Design review of a minibinder against TrmO

A phenylalanine on a loop was the landmark of this site, forming an aromatic patch with two tyrosines. The target was the tRNA (N6-threonylcarbamoyladenosine(37)-N6)-methyltransferase TrmO from Nitrososphaerota, possibly just one domain of it, and the binder was a 66-residue miniprotein. All structures and binding effects here were computed, not measured, and may be mistaken.

Target sequence: MFVKIGEVIHGFSDDYVRENSGRIEGYVRVFDEYAEGLEGIEEYSHLFLLSFLDKISEDKRRILKIKPRRLLRLGYSEEQLPEVGVLSSDSPIRPNPIGLTLVKLINREKTLLHVYGLDLFNKTPIIDIKPFRETYTTSEFKVPNWVMEYDRKQNRL

Starting binder: QRKERALEFLKRAYAYYLEARELAKRRNDDDDDDDDDDGYGGYDTVDDIDENFRDLKDTVLEYILQ

A model of the two together, with the target as the first chain:
């Protein structure tokens, strides 16, 4: 269905990634057979990475509702955790475990992209790259309160 | 500039690699509650950590420092 076009390379452990999600410097290595597809990519400062989260087991792909346990760190009790649909969250537990990651492109050498902002484990398959453009921005948006509270605490770090 | 930035990155990655490797040598494999939100991922073995850093080092040397 999808092809692997590259992979994440940063050499850090999974624990490091969990502790530093979204703030990881590293590389995306694009395979040589796709090298022509990188023409012009250096003119963009930011890229979306589409990845396949290959550590999700098949039985977890059938889960359609989750409780966002990260809220426990904000003082929620287990009884207070909202149950939300996986498509209304960014959980890797979903029918197609596709990761969406915004990164800053630091530089490029051959098919090696040096990036910042990774939230992916080392060797995570990359299935697509799309440039970030103004069309993806909006100043007016609404999210659930639990999302806003979580994002506010992340910004304090 | 590219080479200097890559070397700086490698030095930081190496320092963390040594620390991560030491923790992995001591880890009890039944400690599996470090991501309460969605349970994604697992623990690297010492061999995985060694391989990951070696791959990073070799990739940077091949693509950027040579």
């Amino acid at each position: 269905m999808f092809v692997k076009i590259g992979e994440v390379i940063h050499g850090f452990s999974d624990d490091y990634v969990r502790e530093n999600s979204g703030r990881i410097e590293g590389y995306v290595r694009v395979f040589d057979e796709y090298a022509e597809g990188l023409e012009g990519i250096e003119e963009y400062s930011h890229l979306f990475l589409l990845s396949f989260l290959d550590k999700i087991s098949e039985d977890k792909r059938r889960i359609l509702k989750i409780k966002p346990r990260r809220l426990l760190r904000l003082g929620y009790s287990e009884e207070q955790l909202p149950e939300v649909g996986v498509l209304s969250s960014d959980s890797p537990i979903r029918p197609n475990p596709i990761g969406l990651t915004l990164v800053k492109l630091i530089n490029r050498e051959k098919t090696l992209l040096h990036v910042y902002g990774l939230d992916l484990f080392n060797k995570t398959p990359i299935i697509d790259i799309k440039p970030f453009r103004e069309t993806y921005t909006t100043s007016e948006f609404k999210v659930p309160n639990w999302v806003m509270e979580y994002d506010r605490k992340q910004n304090r770090l | 500039q590219r080479k200097e930035r890559a070397l700086e990155f490698l030095k930081r990655a190496y320092a963390y690699y040594l620390e991560a490797r030491e923790l992995a040598k001591r880890r009890n494999d039944d400690d599996d509650d470090d991501d309460d939100d969605d349970g994604y991922g697992g623990y690297d073995t010492v061999d995985d950590i060694d391989e990951n850093f070696r791959d990073l080092k070799d990739t940077v040397l091949e693509y950027i420092l040579q």

The binder began as two helices joined by a long acidic loop. Its first helix placed Phe9, Ala13 and Tyr16 against the landmark, target Phe12, while its second lay across target Ile9, Tyr27 and Leu112. From the loop, binder Tyr40 nestled among target Leu53, Lys55, Ile56, Pro92 and Phe121. Each mutant was made from the running best, initially this design, and compared with it. Replacements were carried forward only where stated.

The replacement N52Q left computed binding about level. In the second helix, binder Asn52 had rested against target Gly11 and Asn122 and hydrogen-bonded to the latter. The longer glutamine kept the packing without the hydrogen bond, and a salt bridge to target Lys123 passed from binder Glu51 to Asp55.

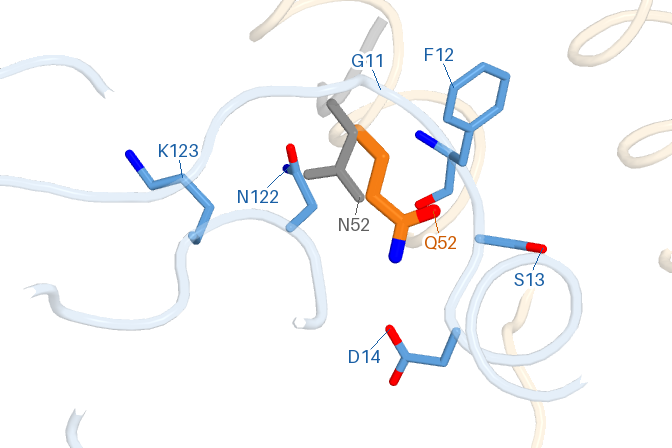
N52Q, with the old side chain in gray, the new one in orange, and target residues including Gly11, Asn122 and Lys123 in blue. Throughout, dashed lines are the polar contacts of just the one model drawn; the text counts only contacts that most of the models share.

R27I, in the binder's loop, was predicted to be harmless. Isoleucine gave up the arginine's salt bridge to target Asp15 and found no lasting partner, while binder Asn52 gained a hydrogen bond to the backbone of target Phe12. The salt bridge appeared dispensable.

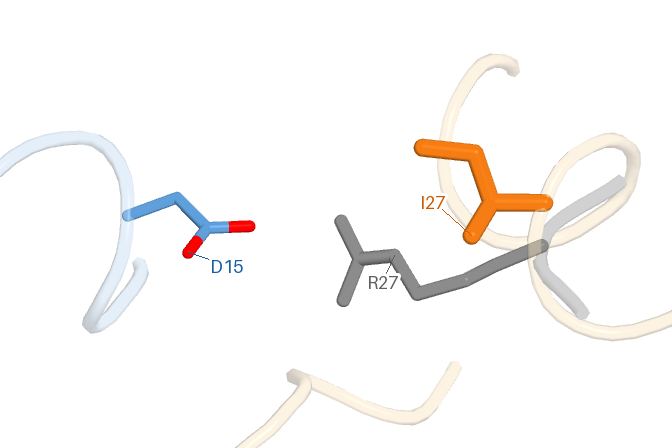
R27I beside target Asp15.

With R12E, computed binding hardly moved. Reversing this charge in the first helix removed a salt bridge to target Glu25. Among other shifts, binder Glu62 paired with target Arg29 and binder Thr59 met target Tyr27, which may have offset the loss.

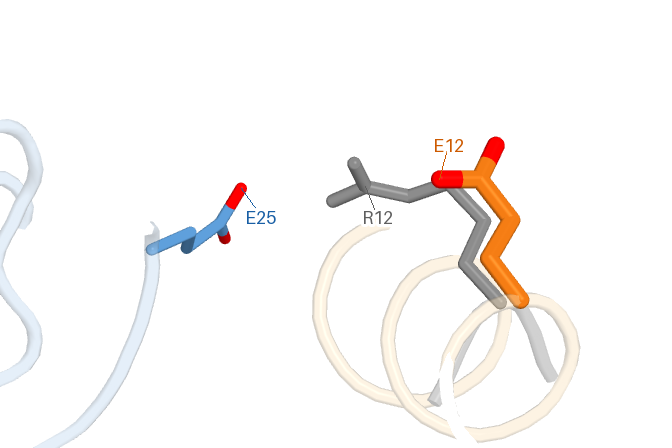
R12E beside target Glu25.

R5T was predicted neither to stabilize nor to destabilize the complex. Binder Arg5 had stretched from the first helix to lie against target Ile106 and His114, whereas the short threonine only grazed target Asn107 and His114. The longer reach seemed to add little.

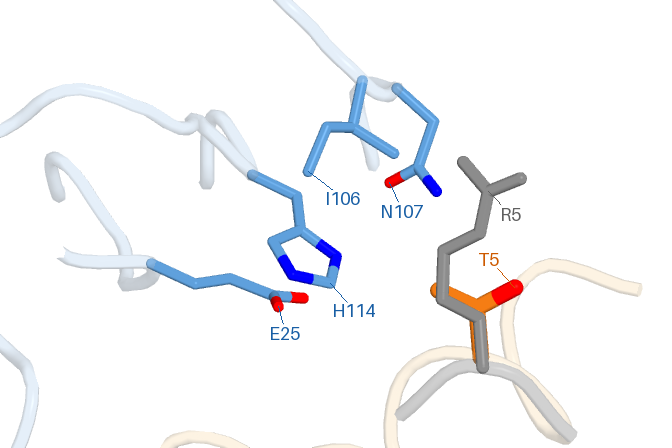
R5T with target Ile106, Asn107 and His114.

The A6S mutant showed no real change in computed binding. Binder Ala6, in the first helix, had just brushed target Tyr27, and serine added a hydrogen bond to it. A new hydrogen bond often only replaces one made to water, which could explain the even trade.

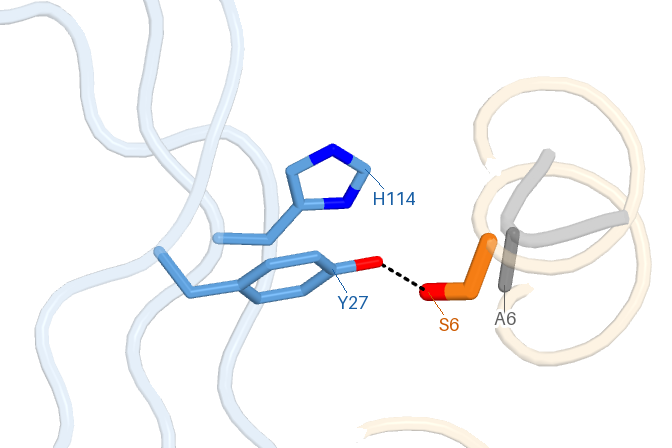
A6S with target Tyr27 and His114.

Y16P was predicted to stabilize the complex, and this mutant became the running best. Like the tyrosine before it, binder Pro16 sat against target Phe12 and Tyr16, so the local contacts did not explain the gain. Farther away, binder Arg2, Thr59 and Glu62 picked up target Glu109, Tyr27 and Arg29, respectively, and binder Asp55 no longer lay near the like charge of target Glu7. Some packing on target Ile9 and Lys110 was lost. Proline tends to bend a helix, so it may have altered how the whole binder was seated.

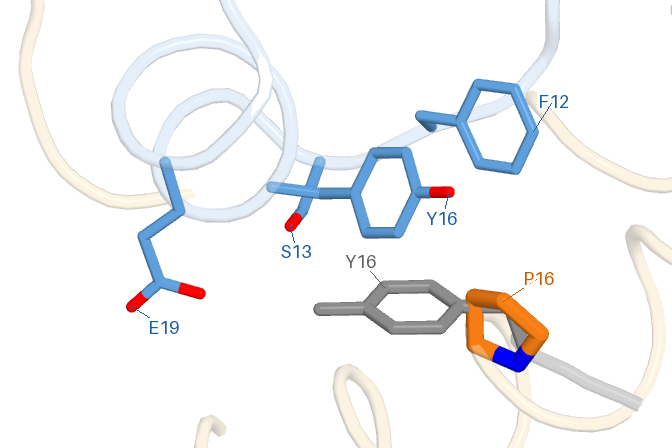
Y16P with target Phe12, Ser13 and Tyr16.

Together, D37Y, D38E and F53Q sent computed binding sharply down. In the running best, binder Asp37 had leaned on target Arg18, and binder Asp38 had made a hydrogen bond to the backbone of target Arg69 and a salt bridge to Arg70. Binder Phe53, in the second helix, had scarcely reached target Gly11. The mutant could not be placed reliably, leaving its contacts unknown. The acidic loop may have lost its fit to the target's arginines, or the binder's fold may have needed the phenylalanine, but no single replacement could be blamed.

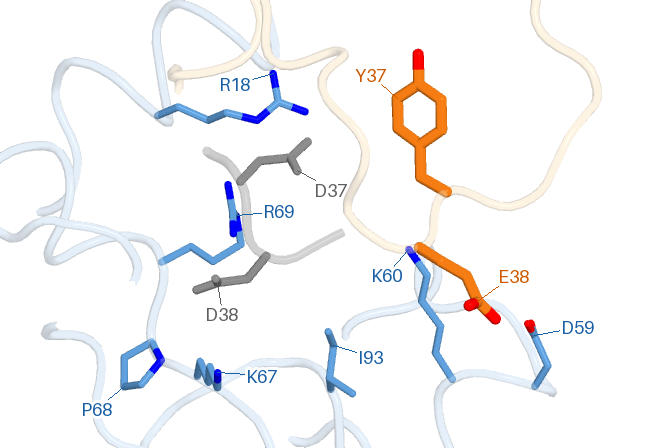
D37Y and D38E, with the mutant laid onto the earlier design's pose, near target Arg18, Lys60 and Arg69.

The combination of P16R, A20D and D44Y was predicted to be harmless. In the first helix, binder Arg16 retained the contacts with target Phe12 and Tyr16, and binder Asp20 skimmed target Ser13 as alanine had. In the loop, binder Tyr44 still hydrogen-bonded to target Asp14, though no longer to its backbone, and removed a close pairing of negative charges. Any benefit may have been cancelled as binder Asn52 lost its hydrogen bond to target Asn122.

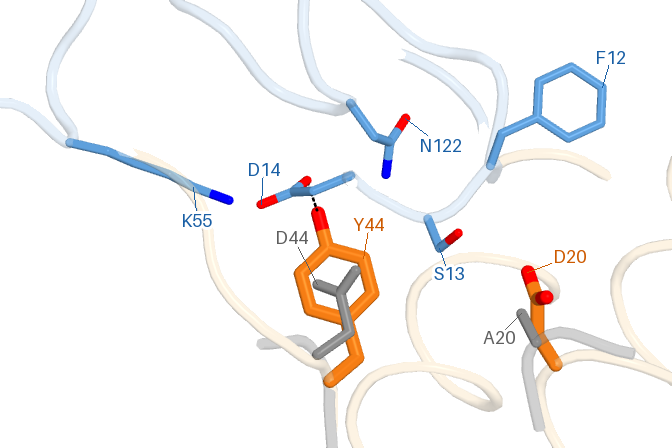
D44Y and A20D with target Phe12, Ser13 and Asp14.

A mutant carrying A20T, Y63W and Q66L was predicted to destabilize the complex. Binder Thr20 gained packing against target Tyr16. Near the end of the second helix, binder Trp63 kept target Glu109 and Leu112 but exchanged Tyr27 and His114 for Lys110. At the binder's tip, Leu66 lost the glutamine's contacts with target Glu109 and Lys110. The bulky indole may have fitted poorly, or leucine may have been unsuited to those charged neighbors, but the effects were not separated.

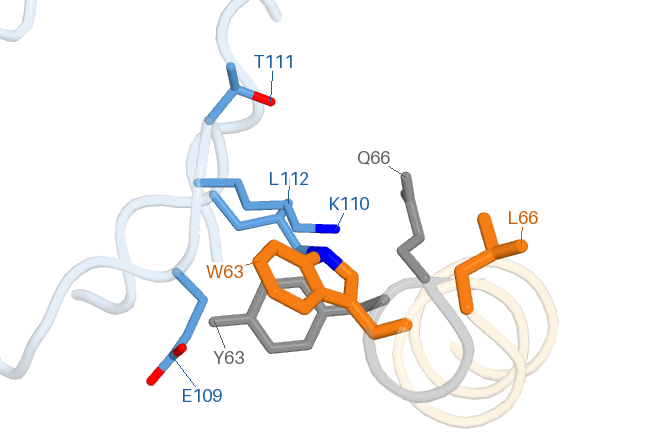
Y63W and Q66L, with the old binder laid onto the new pose, near target Glu109, Lys110 and Leu112.

D36R made little difference to computed binding. Binder Asp36 had made only glancing contact with target Arg70 and Arg73, and arginine held no steady contact at all. The salt bridge from binder Asp38 to target Arg70 also disappeared, suggesting that this pair was not essential to the loop.

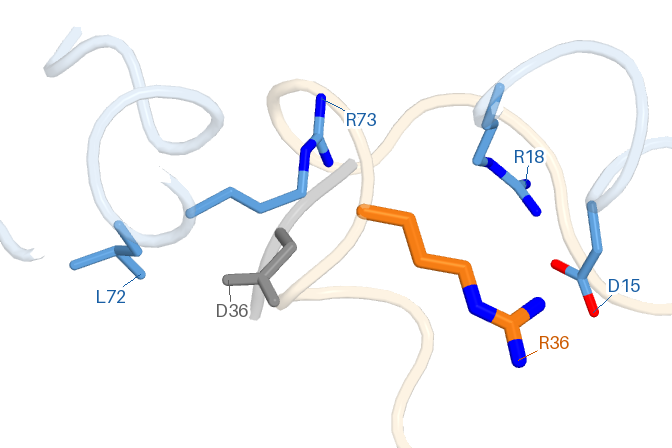
D36R with target Asp15, Arg18 and Arg73.

A13S was predicted to be harmless. Serine lay against target Phe12 just as binder Ala13 had, and binder Tyr40 gained a hydrogen bond to the backbone of target Asp54. Either small side chain seemed to fit beside the ring.

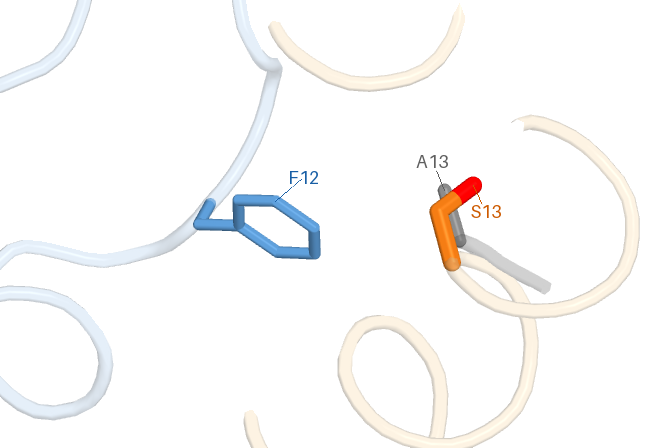
A13S beside target Phe12.

With R2S, D44S and I64V, computed binding went up, and all three replacements entered the running best. At the start of the first helix, binder Ser2 made a hydrogen bond to target Glu109 in place of the arginine's salt bridge. Binder Val64 touched the same glutamate, where isoleucine had lacked a steady contact.

In the loop, binder Ser44 preserved the hydrogen bond to the backbone of target Asp14 without bringing a negative charge close to it. Nearby, binder Gly41, Tyr43 and Ile49 gained contacts with target Arg18, Asp15 and Ser13, respectively, although salt bridges to target Glu25 and Arg29 were lost elsewhere. A small neutral residue may have let the loop settle. The serine was never tested alone, however, and the earlier Tyr44 mutant had shed the same charge without a net gain.

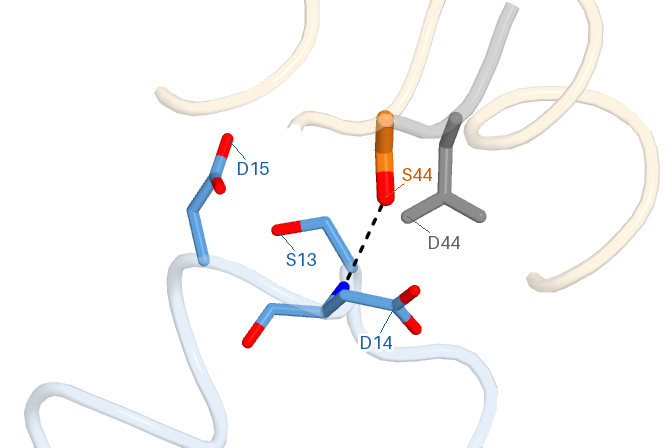
D44S with target Ser13, Asp14 and Asp15.

The reversion V64I left computed binding essentially unchanged, and valine stayed. Both side chains met target Glu109 from the end of the second helix. This suggested that the preceding gain had come from one or both of the serines.

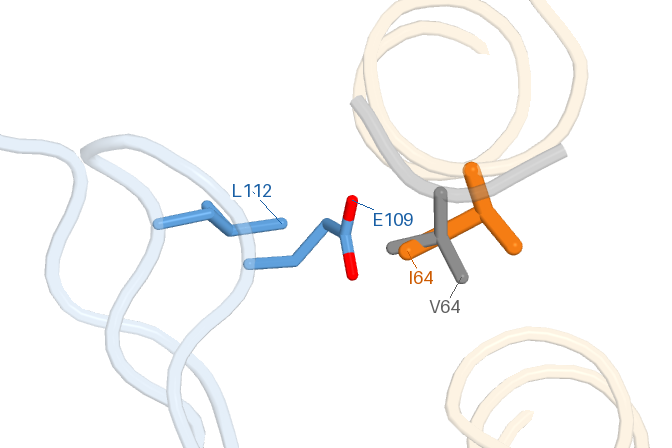
V64I with target Glu109 and Leu112.

Y63I was predicted to be helpful and joined the running best. Binder Tyr63 had most recently lain against target Arg29, Lys110 and Leu112, whereas isoleucine contacted target Tyr27, Glu109 and Leu112. Along the same helix, binder Asp55 gained a hydrogen bond to target Asn122, binder Thr59 regained target Tyr27, and binder Glu62 recovered its salt bridge to target Arg29. Some packing on target Ile9, Gly11 and Ser13 was lost. A compact, branched hydrophobic group probably seated the helix better on the Tyr27 and Leu112 surface of the target than a large ring did.

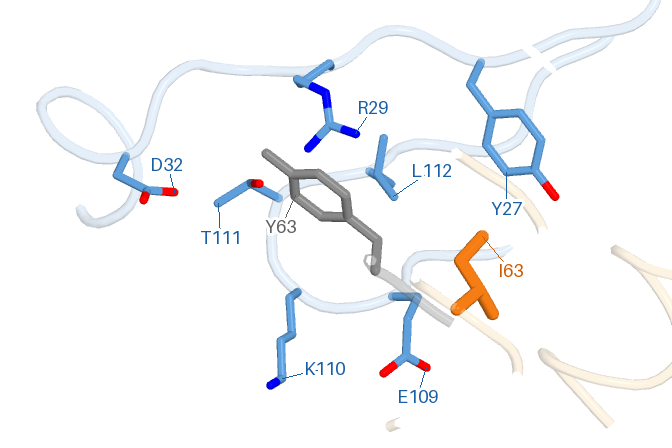
Y63I with target Tyr27, Arg29, Glu109 and Leu112.

After D37P, predicted stability stayed about the same. Binder Asp37 had by then been only in light contact with target Arg69 and Arg70, and proline settled against Arg69. This loop position apparently did not require a negative charge.

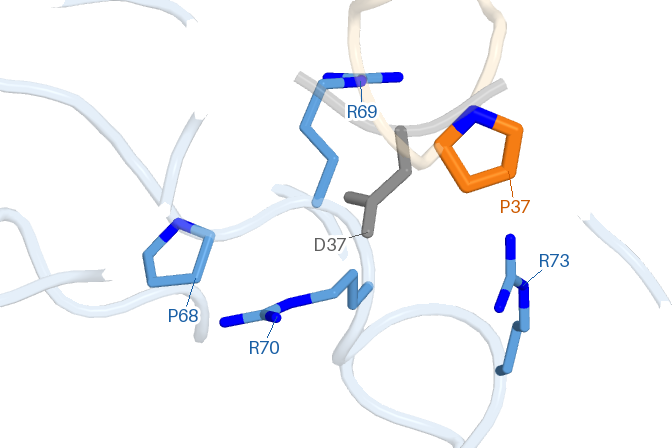
D37P with target Pro68, Arg69 and Arg70.

D36R, made this time on the newer running best, was again predicted to be harmless. The binder's aspartate had grazed target Arg69, while arginine formed a salt bridge with target Glu19 but also approached the positive charge of target Arg18. Attraction and repulsion may have balanced.

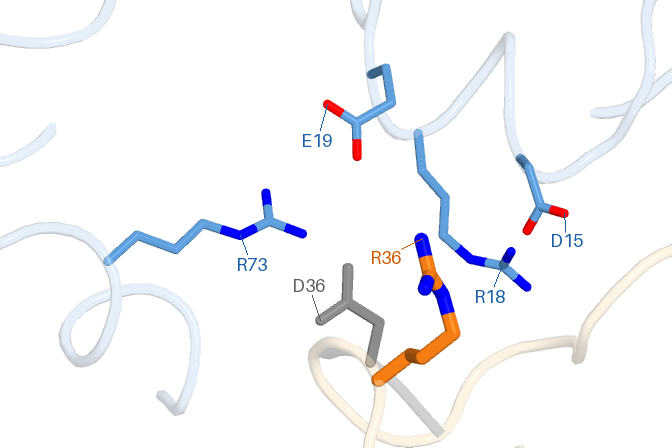
D36R with target Arg18, Glu19 and Arg73.

E62R moved computed binding neither up nor down to any clear degree. Binder Glu62 had paired with target Arg29 from the second helix, and arginine found no replacement partner. Although that salt bridge had appeared alongside two improvements, it seemed unlikely to have driven them.

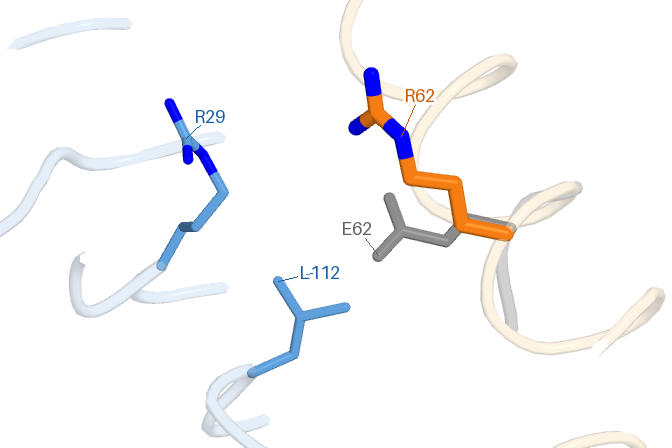
E62R with target Arg29 and Leu112.

Combining D31G, D36R and R54K had no appreciable effect on computed binding. Binder positions 31, in the loop, and 54, in the second helix, had no lasting contact with the target before or after. Position 36 lost only its faint touch on target Arg69, so little changed at the interface.

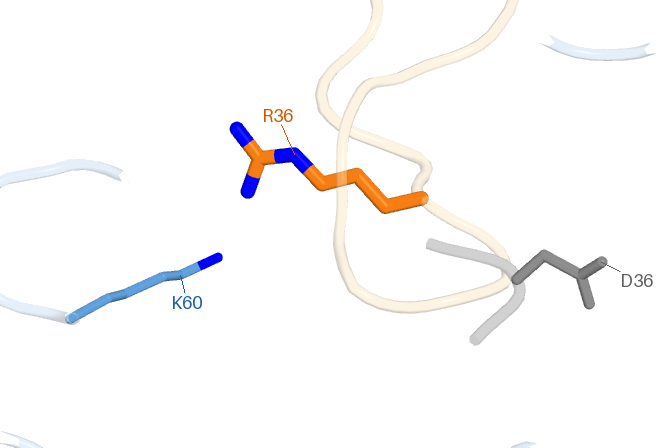
D36R, with the old binder laid onto the new pose, near target Lys60.

The best design overall carried R2S, Y16P, D44S, Y63I and I64V. Its computed binding was far above that of the starting design, and its interface was predicted with confidence.

Final binder: QSKERALEFLKRAYAPYLEARELAKRRNDDDDDDDDDDGYGGYSTVDDIDENFRDLKDTVLEIVLQ

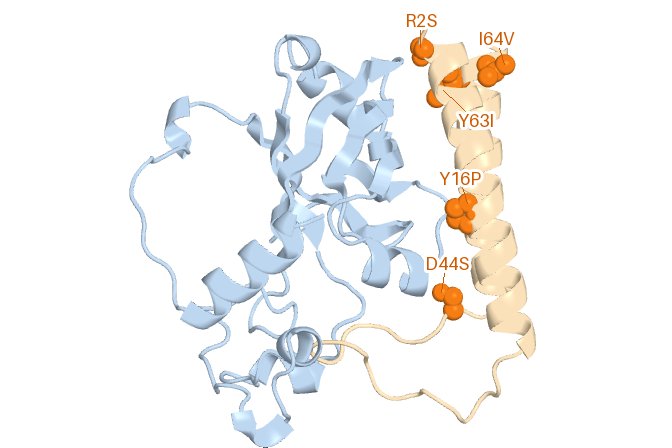
The whole final complex, with the target in pale blue, the binder in pale orange, and side chains that differ from the start as orange spheres.

The predictions favored a binder that covered target Phe12, Tyr27 and Leu112 with mostly nonpolar side chains. On the binder's first helix, that meant aromatic Phe9, a small residue at 13, and proline over tyrosine at 16, although arginine was tolerated there in combination. On the second, it meant Leu56, Thr59 and a compact hydrophobic residue at 63, with polar Asn52 and Asp55 facing target Asn122 and Lys123. In the loop, binder Tyr40 filled the pocket around target Leu53 and Phe121, while the backbone at binder positions 40 and 42 hydrogen-bonded to target Arg18. Binder Phe9, Tyr40, Leu56 and Thr59 were never replaced, so their importance was inferred from contacts alone.

The predictions also favored serines at binder positions 2 and 44, as a pair, facing target Glu109 and Asp14. Salt bridges from binder positions 12, 27 and 62 could each be lost at little predicted cost. The changes to avoid were D37Y, D38E and F53Q together and, less severely, A20T, Y63W and Q66L together, with the responsible replacement unresolved in both sets.